Shaping a nanobody against an ABM domain-containing protein

A surface that mixes charged side chains, oily patches and exposed backbone poses a chemical problem: a binder has to cover the nonpolar parts while making up for the water it strips from the polar ones. The target here, a bacterial ABM domain-containing protein, presents such a surface across helices, strands and loops.

Target sequence: MTNTTDQIVLIVAFDPMPGRKEAFREHLFALVRAMSKEPHFVNTIVHDDLNHADRLVLYEIWSGTRERWLREEPQKPYRKTYEEGLPGLLADRIVQWMVPVAEWGSSLTAHIQGE

Starting nanobody: EVQLVESGGGVVQPGGSLRLSCAASGFKLFTRIMYWYRQAAGIERELIASIAGFGRTKYVDSVKGRFTISRDNSENTMYLQMNSLRAEDTGLYYCAKYVVMYDGPGGTGYTLEIVWGQGTLVTVSS

This is the structural model for those sequences.
């Protein structure tokens, strides 16, 4: 039986250009709407970072391996559009790759839906 | 400490090629947004190219099709391959990264700064 619990997590911190947080958020939400339709997409939560003004943080769960993600997801056409719009909107992006070990509790975002 | 060091500049004939390097320390290049700028004598620095995502690039029209950014994440180095060089390409070339400096705990804002390298000179002359 193939193990279906093979998942990866990305934690992505975004620092928008000064005065551009709302414009960047709209740009990011367009990406999230598109990627949420992918077969390997599991979940994402977009956060305001209470410790860093204007920073947004994504918590993303995908099925499959980091190697699959790196091979397939950057090639999606909507990511070309997204990445081309980043200069002038986004100052910095930091990506951390993780593997889930355990999860407790219920989803706190069960009644919060993105569009 | 974020630091950038450019190298690879030199003198070439029109139509020639050069490859510039930008060695980064104090951070890893992987997926970060990085820029190439250039500065001709008597002119402000101008943005010419950027790289973000997992290798996605953007170029200004004057260099599009002639210059190519790439990077080697294992060497933590970004490159600018410059082909079909013209006299107008003469100048000091910089790599750059924005650094966000936020207020301490309880602060409500942040400051954006640019980290530059020392620059590497490219001279295109016949």
């Amino acid at each position: 039986m193939t193990n279906t619990t093979d998942q990866i997590v990305l934690i992505v911190a975004f620092d928008p250009m000064p005065g551009r947080k709302e414009a960047f958020r709209e740009h990011l939400f367009a990406l999230v709407r598109a990627m949420s339709k992918e077969p390997h997409f599991v979940n994402t939560i977009v956060h305001d970072d209470l410790n860093h003004a204007d920073r947004l943080v994504l918590y993303e769960i995908w099925s499959g391996t980091r190697e699959r993600w790196l091979r397939e997801e950057p090639q999606k056409p909507y990511r070309k559009t997204y990445e081309e719009g980043l200069p002038g909107l986004l100052a910095d992006r930091i990506v951390q790759w993780m593997v889930p070990v355990a999860e407790w509790g219920s989803s706190l975002t069960a009644h919060i839906q993105g569009e | 400490e974020v630091q950038l060091v450019e190298s690879g500049g030199g003198v070439v004939q029109p139509g020639g090629s050069l490859r510039l390097s930008c060695a980064a320390s104090g951070f890893k290049l992987f997926t970060r947004i990085m820029y190439w700028y250039r500065q001709a004598a008597g002119i402000e620095r101008e943005l010419i190219a950027s790289i973000a995502g997992f290798g996605r690039t953007k170029y200004v029209d004057s260099v599009k099709g002639r210059f190519t950014i790439s990077r080697d994440n294992s060497e933590n180095t970004m490159y600018l391959q410059m082909n079909s060089l013209r006299a107008e390409d003469t100048g000091l070339y910089y790599c750059a990264k924005y650094v966000v400096m936020y207020d301490g705990p309880g602060g409500t804002g942040y400051t954006l700064e640019i980290v530059w390298g020392q620059g590497t000179l490219v001279t295109v002359s016949s």

All structures and binding effects described here are computed, and none is measured. Each design edits the reference, meaning the best nanobody so far, and is ranked against it. Residues are numbered sequentially along each chain, not by an antibody scheme, and CDR1 to CDR3 are the nanobody's binding loops.

Problem: Which direction does predicted binding move with arginine 56 to tyrosine, in CDR2?

Solution: Upward. Both side chains rest against the target's helical Lys80 and Glu83, while arginine's hydrogen bond to the backbone of target Pro74 is absent in this tyrosine model. These contacts do not explain the gain. The design becomes the reference.

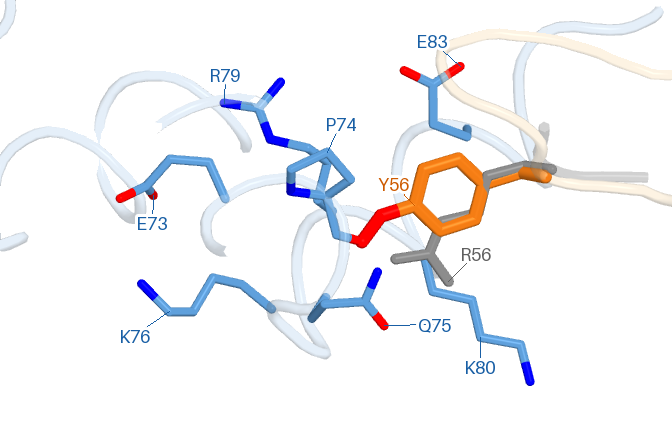
Arginine 56 to tyrosine, with the old side chain gray, the new one orange and target residues, including Pro74, Lys80 and Glu83, blue. These views use one predicted model apiece and draw its polar contacts as dashes; only those that persist from model to model count as bonds in the text.

Problem: Would glycine 53 to tyrosine, in CDR2, be a gain or a loss for binding?

Solution: A large predicted loss. Glycine's backbone hydrogen bond to target Glu83 gives way to a contact with target Val95. Nanobody Thr31 loses Val95, and both it and its neighbor Arg32 lose hydrogen bonds to target Arg93. The bulky ring probably crowds CDR1 out of place, and the reference keeps glycine.

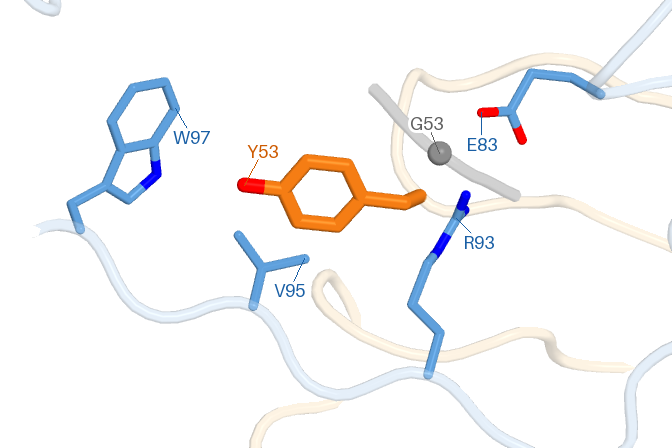
Glycine 53 to tyrosine, with target Glu83, Arg93 and Val95.

Problem: Does threonine 108 to methionine, in CDR3, make the association less stable?

Solution: No, predicted stability is about the same. Threonine only grazes target Ala53, and methionine merely brushes that residue and Leu50, suggesting a peripheral position. Threonine stays.

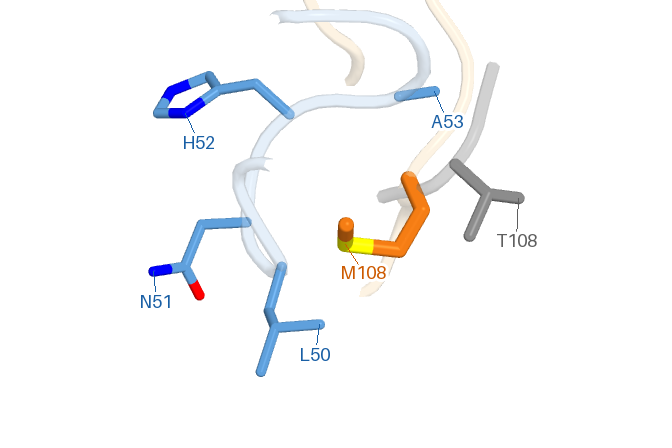
Threonine 108 to methionine, with target Leu50 and Ala53.

Problem: Where does modelled binding go with alanine 52 to serine, in CDR2?

Solution: It stays roughly flat. Alanine skims target Glu83 and Arg93, whereas serine's hydroxyl hydrogen-bonds to Glu83. Nanobody Tyr102 also loses contact with target Ala53. The new bond may only repay the cost of shedding water, and alanine is kept.

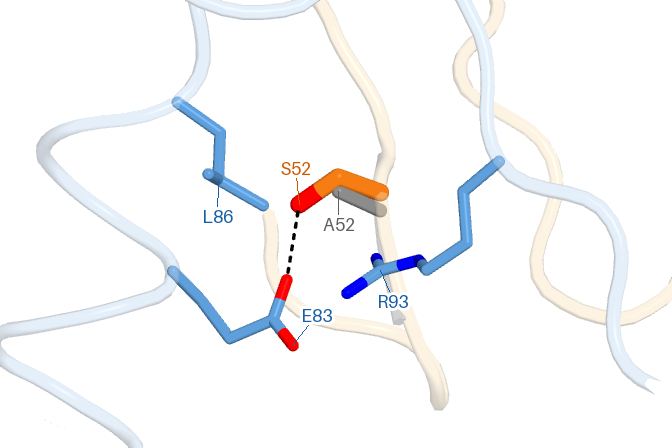
Alanine 52 to serine, with target Glu83 and Arg93.

Problem: Would threonine 31 to phenylalanine in CDR1, together with tyrosine 110 to lysine in CDR3, be a gain or a loss?

Solution: A predicted gain. Phe31 preserves threonine's backbone hydrogen bond to target Arg93 and its contact with Val95, and also reaches the target's Trp69 and Trp97. Lys110 trades tyrosine's contacts with target Pro18 and Ala53, and its hydrogen bond to Asp54, for a salt bridge with that aspartate. Aromatic packing and charge pairing are both plausible causes, but cannot be separated here. Both edits enter the reference.

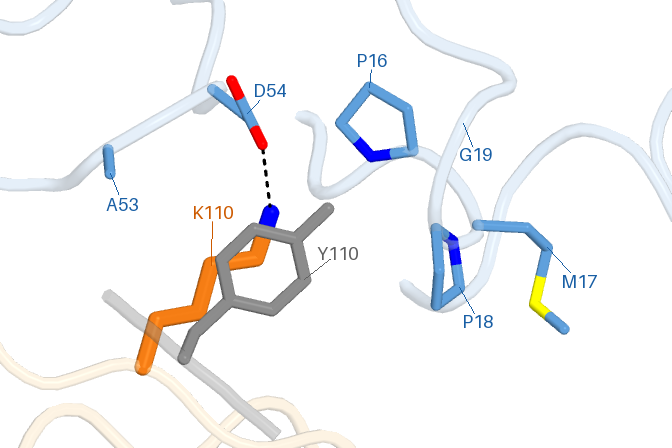
Tyrosine 110 to lysine, with target Pro18, Ala53 and Asp54.

Problem: Does lysine 97 to proline, in CDR3, make the complex less stable?

Solution: Yes, it is predicted to be far less stable. Lysine forms a salt bridge with target Asp92, while proline makes no lasting contact. Nanobody Arg32 also loses its hydrogen bond to the backbone of target Arg93. The missing charge pair is a likely cause, and proline may distort the backbone too. Lysine remains.

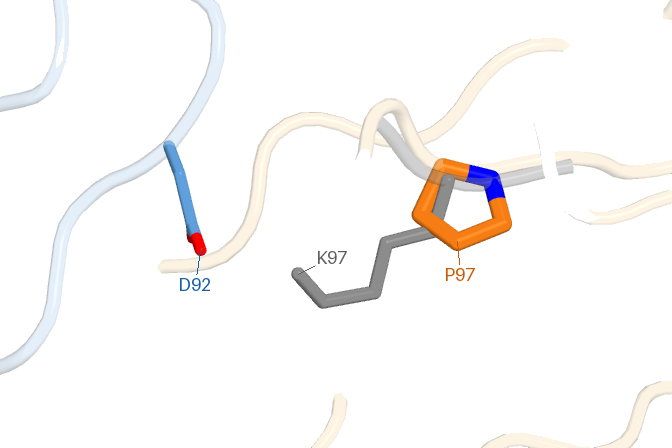
Lysine 97 to proline, with target Asp92.

Problem: Which way does predicted binding move with phenylalanine 31 to serine in CDR1 plus valine 100 to histidine in CDR3?

Solution: Sharply downward. Ser31 touches target Val95 and hydrogen-bonds to its backbone, but the contacts with Trp69 and Trp97 and the bond to Arg93 disappear. His100 lies against target Asp15, as valine does. Lost aromatic packing could be responsible, though so could a poorly suited histidine. Neither edit is kept.

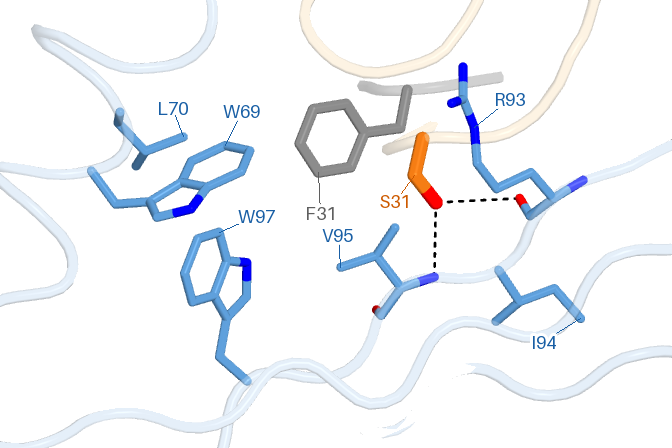
Phenylalanine 31 to serine, with target Trp69, Arg93, Val95 and Trp97.

Problem: Would tyrosine 102 to asparagine, in CDR3, be a gain or a loss for binding?

Solution: A computed loss. Tyrosine lies along the target's His52 and Ala53, hydrogen-bonding to Asp15 and the Ala53 backbone. Asparagine retains only the His52 contact, apparently too short to span this strand and loop. Tyrosine stays.

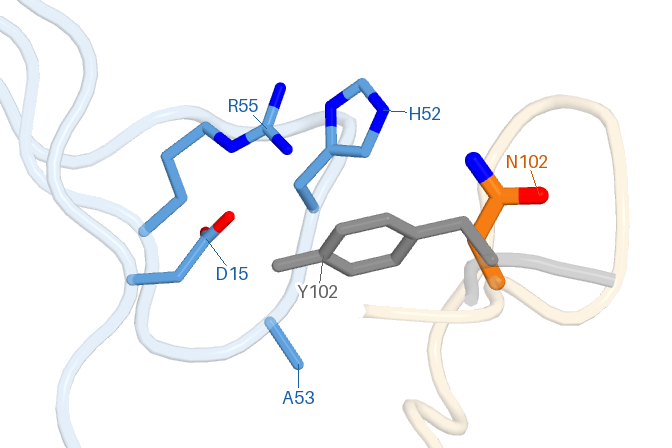
Tyrosine 102 to asparagine, with target Asp15, His52 and Ala53.

Problem: Does phenylalanine 54 to arginine in CDR2, paired with tyrosine 102 to aspartate in CDR3, destabilize the association?

Solution: Yes, the modelled association becomes much less stable. Arg54 keeps target Pro74 but loses Trp69 and Glu83. Asp102 gives up tyrosine's hydrogen bonds and scarcely reaches target His52, and nanobody Lys110 loses its salt bridge. Either edit could hurt, since one puts charge beside nonpolar rings and the other puts an acid near target Asp15. The reference is unchanged.

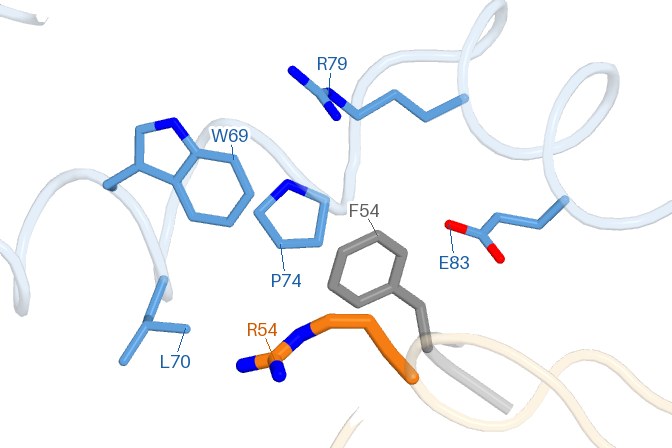
Phenylalanine 54 to arginine, with target Trp69, Pro74 and Glu83.

Problem: Which direction does computed binding move with lysine 97 to arginine, in CDR3?

Solution: Nowhere; it stays about level. Arginine maintains the salt bridge with target Asp92. Taken with the proline result, this suggests that the charge matters more than which side chain delivers it. The reference retains lysine.

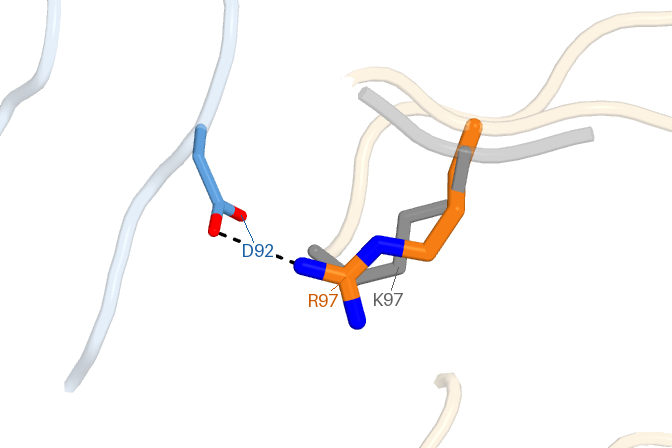
Lysine 97 to arginine, with target Asp92.

Problem: Would leucine 112 to valine, in CDR3, be a gain or a loss?

Solution: A predicted gain. Leucine touches target Met17 and Pro18, and the shorter valine only Pro18. Meanwhile, nanobody Tyr35 and Lys110 gain hydrogen bonds to the target backbone at Gly88 and Pro16, respectively. The smaller side chain may let the loops settle more favorably. This design becomes the reference.

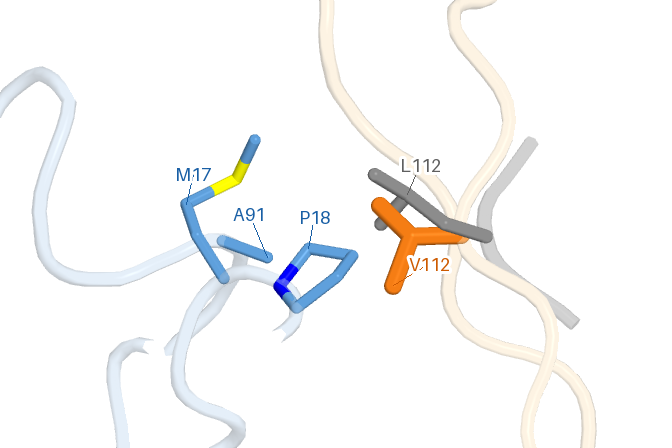
Leucine 112 to valine, with target Met17 and Pro18.

Problem: Does phenylalanine 31 to serine in CDR1, now with lysine 110 to serine in CDR3, make the association less stable?

Solution: Yes, predicted stability falls. Ser31 keeps the backbone hydrogen bond to target Arg93 and the Val95 contact, but lacks the packing against Arg93 that phenylalanine has in this reference. Ser110 loses lysine's bond to the target's Pro16 backbone and only skims Ala53 and Asp54. Shorter reach at either position could explain the decline, and both edits are dropped.

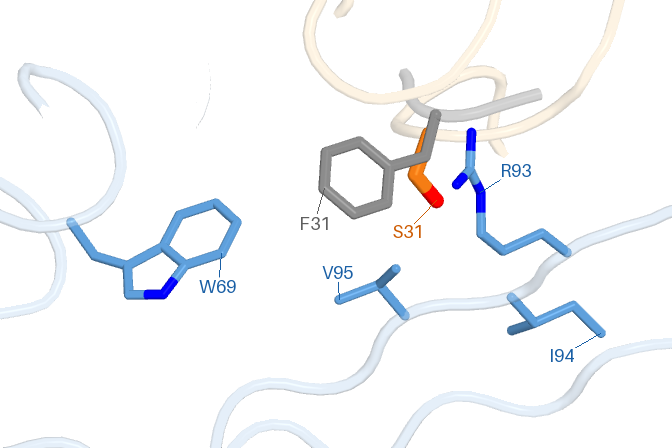
Phenylalanine 31 to serine, with target Arg93 and Val95.

Problem: Which way does predicted binding move with glycine 107 to asparagine, in CDR3?

Solution: It holds about steady. The backbone-to-backbone hydrogen bond with target Ala53 survives, while asparagine adds contacts with the target's Asn51 and His52 and a bond to the Asn51 backbone. The extra contacts bring no evident benefit, so glycine stays.

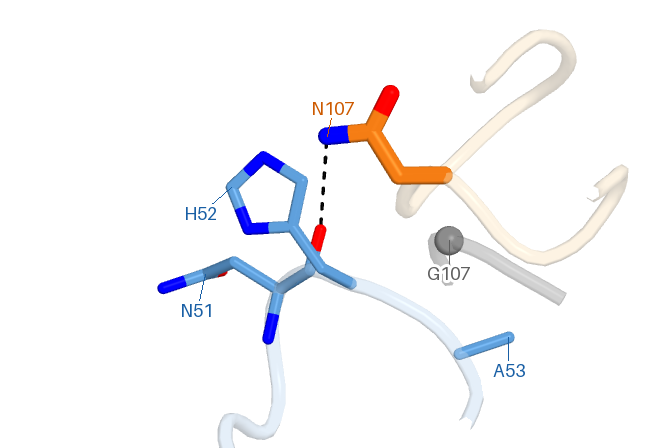
Glycine 107 to asparagine, with target Asn51, His52 and Ala53.

Problem: Would tyrosine 102 to arginine, in CDR3, be a gain or a loss for modelled binding?

Solution: Neither one. Arginine still touches target His52 and bonds to the Ala53 backbone, and it turns the Asp15 hydrogen bond into a salt bridge. It also approaches the target's positive Arg55, where repulsion may cancel any advantage. Tyrosine is retained.

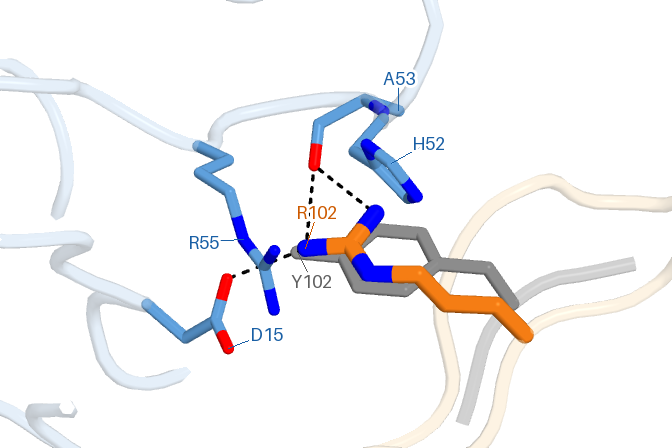
Tyrosine 102 to arginine, with target Asp15, His52, Ala53 and Arg55.

Problem: Does phenylalanine 30 to tyrosine, in CDR1, make the complex less stable?

Solution: No, computed stability is about the same. Phenylalanine lightly brushes target Leu70, whereas tyrosine hydrogen-bonds to target Trp97. That bond may be worth little more than one to water. The edit is not carried forward.

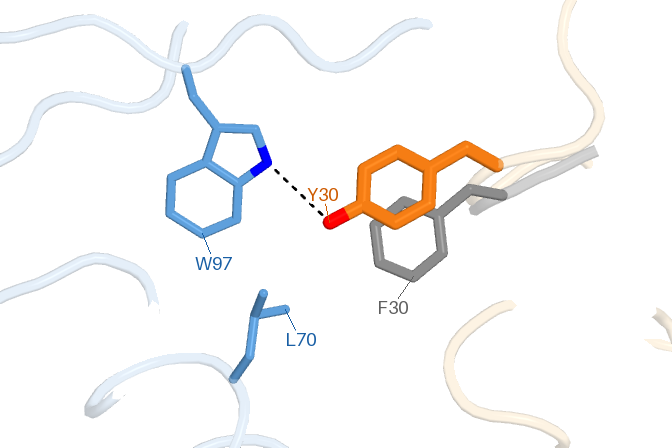
Phenylalanine 30 to tyrosine, with target Leu70 and Trp97.

Problem: Where does predicted binding go with tyrosine 56 to lysine, in CDR2?

Solution: It stays essentially flat. Lysine keeps the contacts with target Lys80 and Glu83 but lacks the bond to the Pro74 backbone that tyrosine makes in this reference. Neither that bond nor the ring appears essential, and positive charge alone is unlikely to explain arginine's poorer showing. Tyrosine stays.

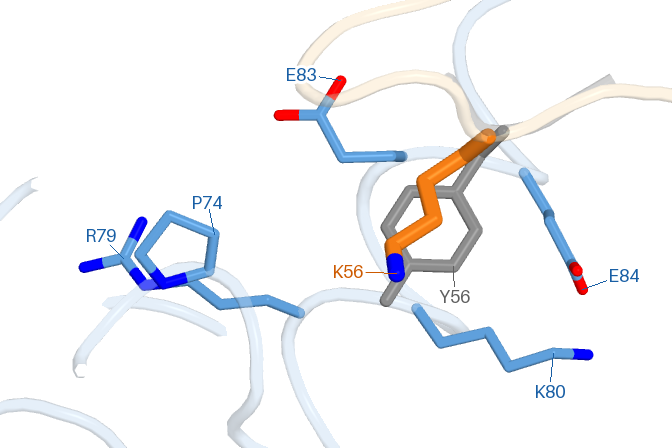
Tyrosine 56 to lysine, with target Pro74, Lys80 and Glu83.

The best design overall combines arginine 56 to tyrosine, threonine 31 to phenylalanine, tyrosine 110 to lysine and leucine 112 to valine. Its predicted binding is far better than the starting nanobody's, and its interface is modelled with confidence.

Final nanobody: EVQLVESGGGVVQPGGSLRLSCAASGFKLFFRIMYWYRQAAGIERELIASIAGFGYTKYVDSVKGRFTISRDNSENTMYLQMNSLRAEDTGLYYCAKYVVMYDGPGGTGKTVEIVWGQGTLVTVSS

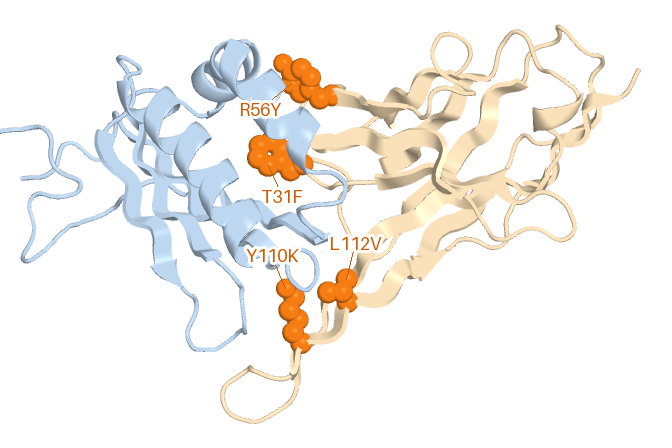
The whole final complex, with the target pale blue, the nanobody pale orange and side chains that differ from the start as orange spheres.

For this target, the predictions favor a positive side chain at nanobody position 97, either lysine or arginine, joining Arg32 in pairing with target Asp92. They favor glycine at 53, and a long hydrogen-bonding residue at 102, tyrosine or arginine, that reaches both target Asp15 and the Ala53 backbone. Valine is preferred to leucine at 112, and tyrosine or lysine suits 56.

The favored nanobody also has phenylalanine at 31 against target Arg93 and Val95, phenylalanine at 54 against target Trp69 and Pro74, and lysine at 110 reaching the target's Pro16 backbone, although the evidence for these comes only from paired edits. The predictions argue against bulk at 53, proline at 97 and a short polar side chain at 102, and they give little reward for extra hydrogen bonds from positions 30, 52 or 107.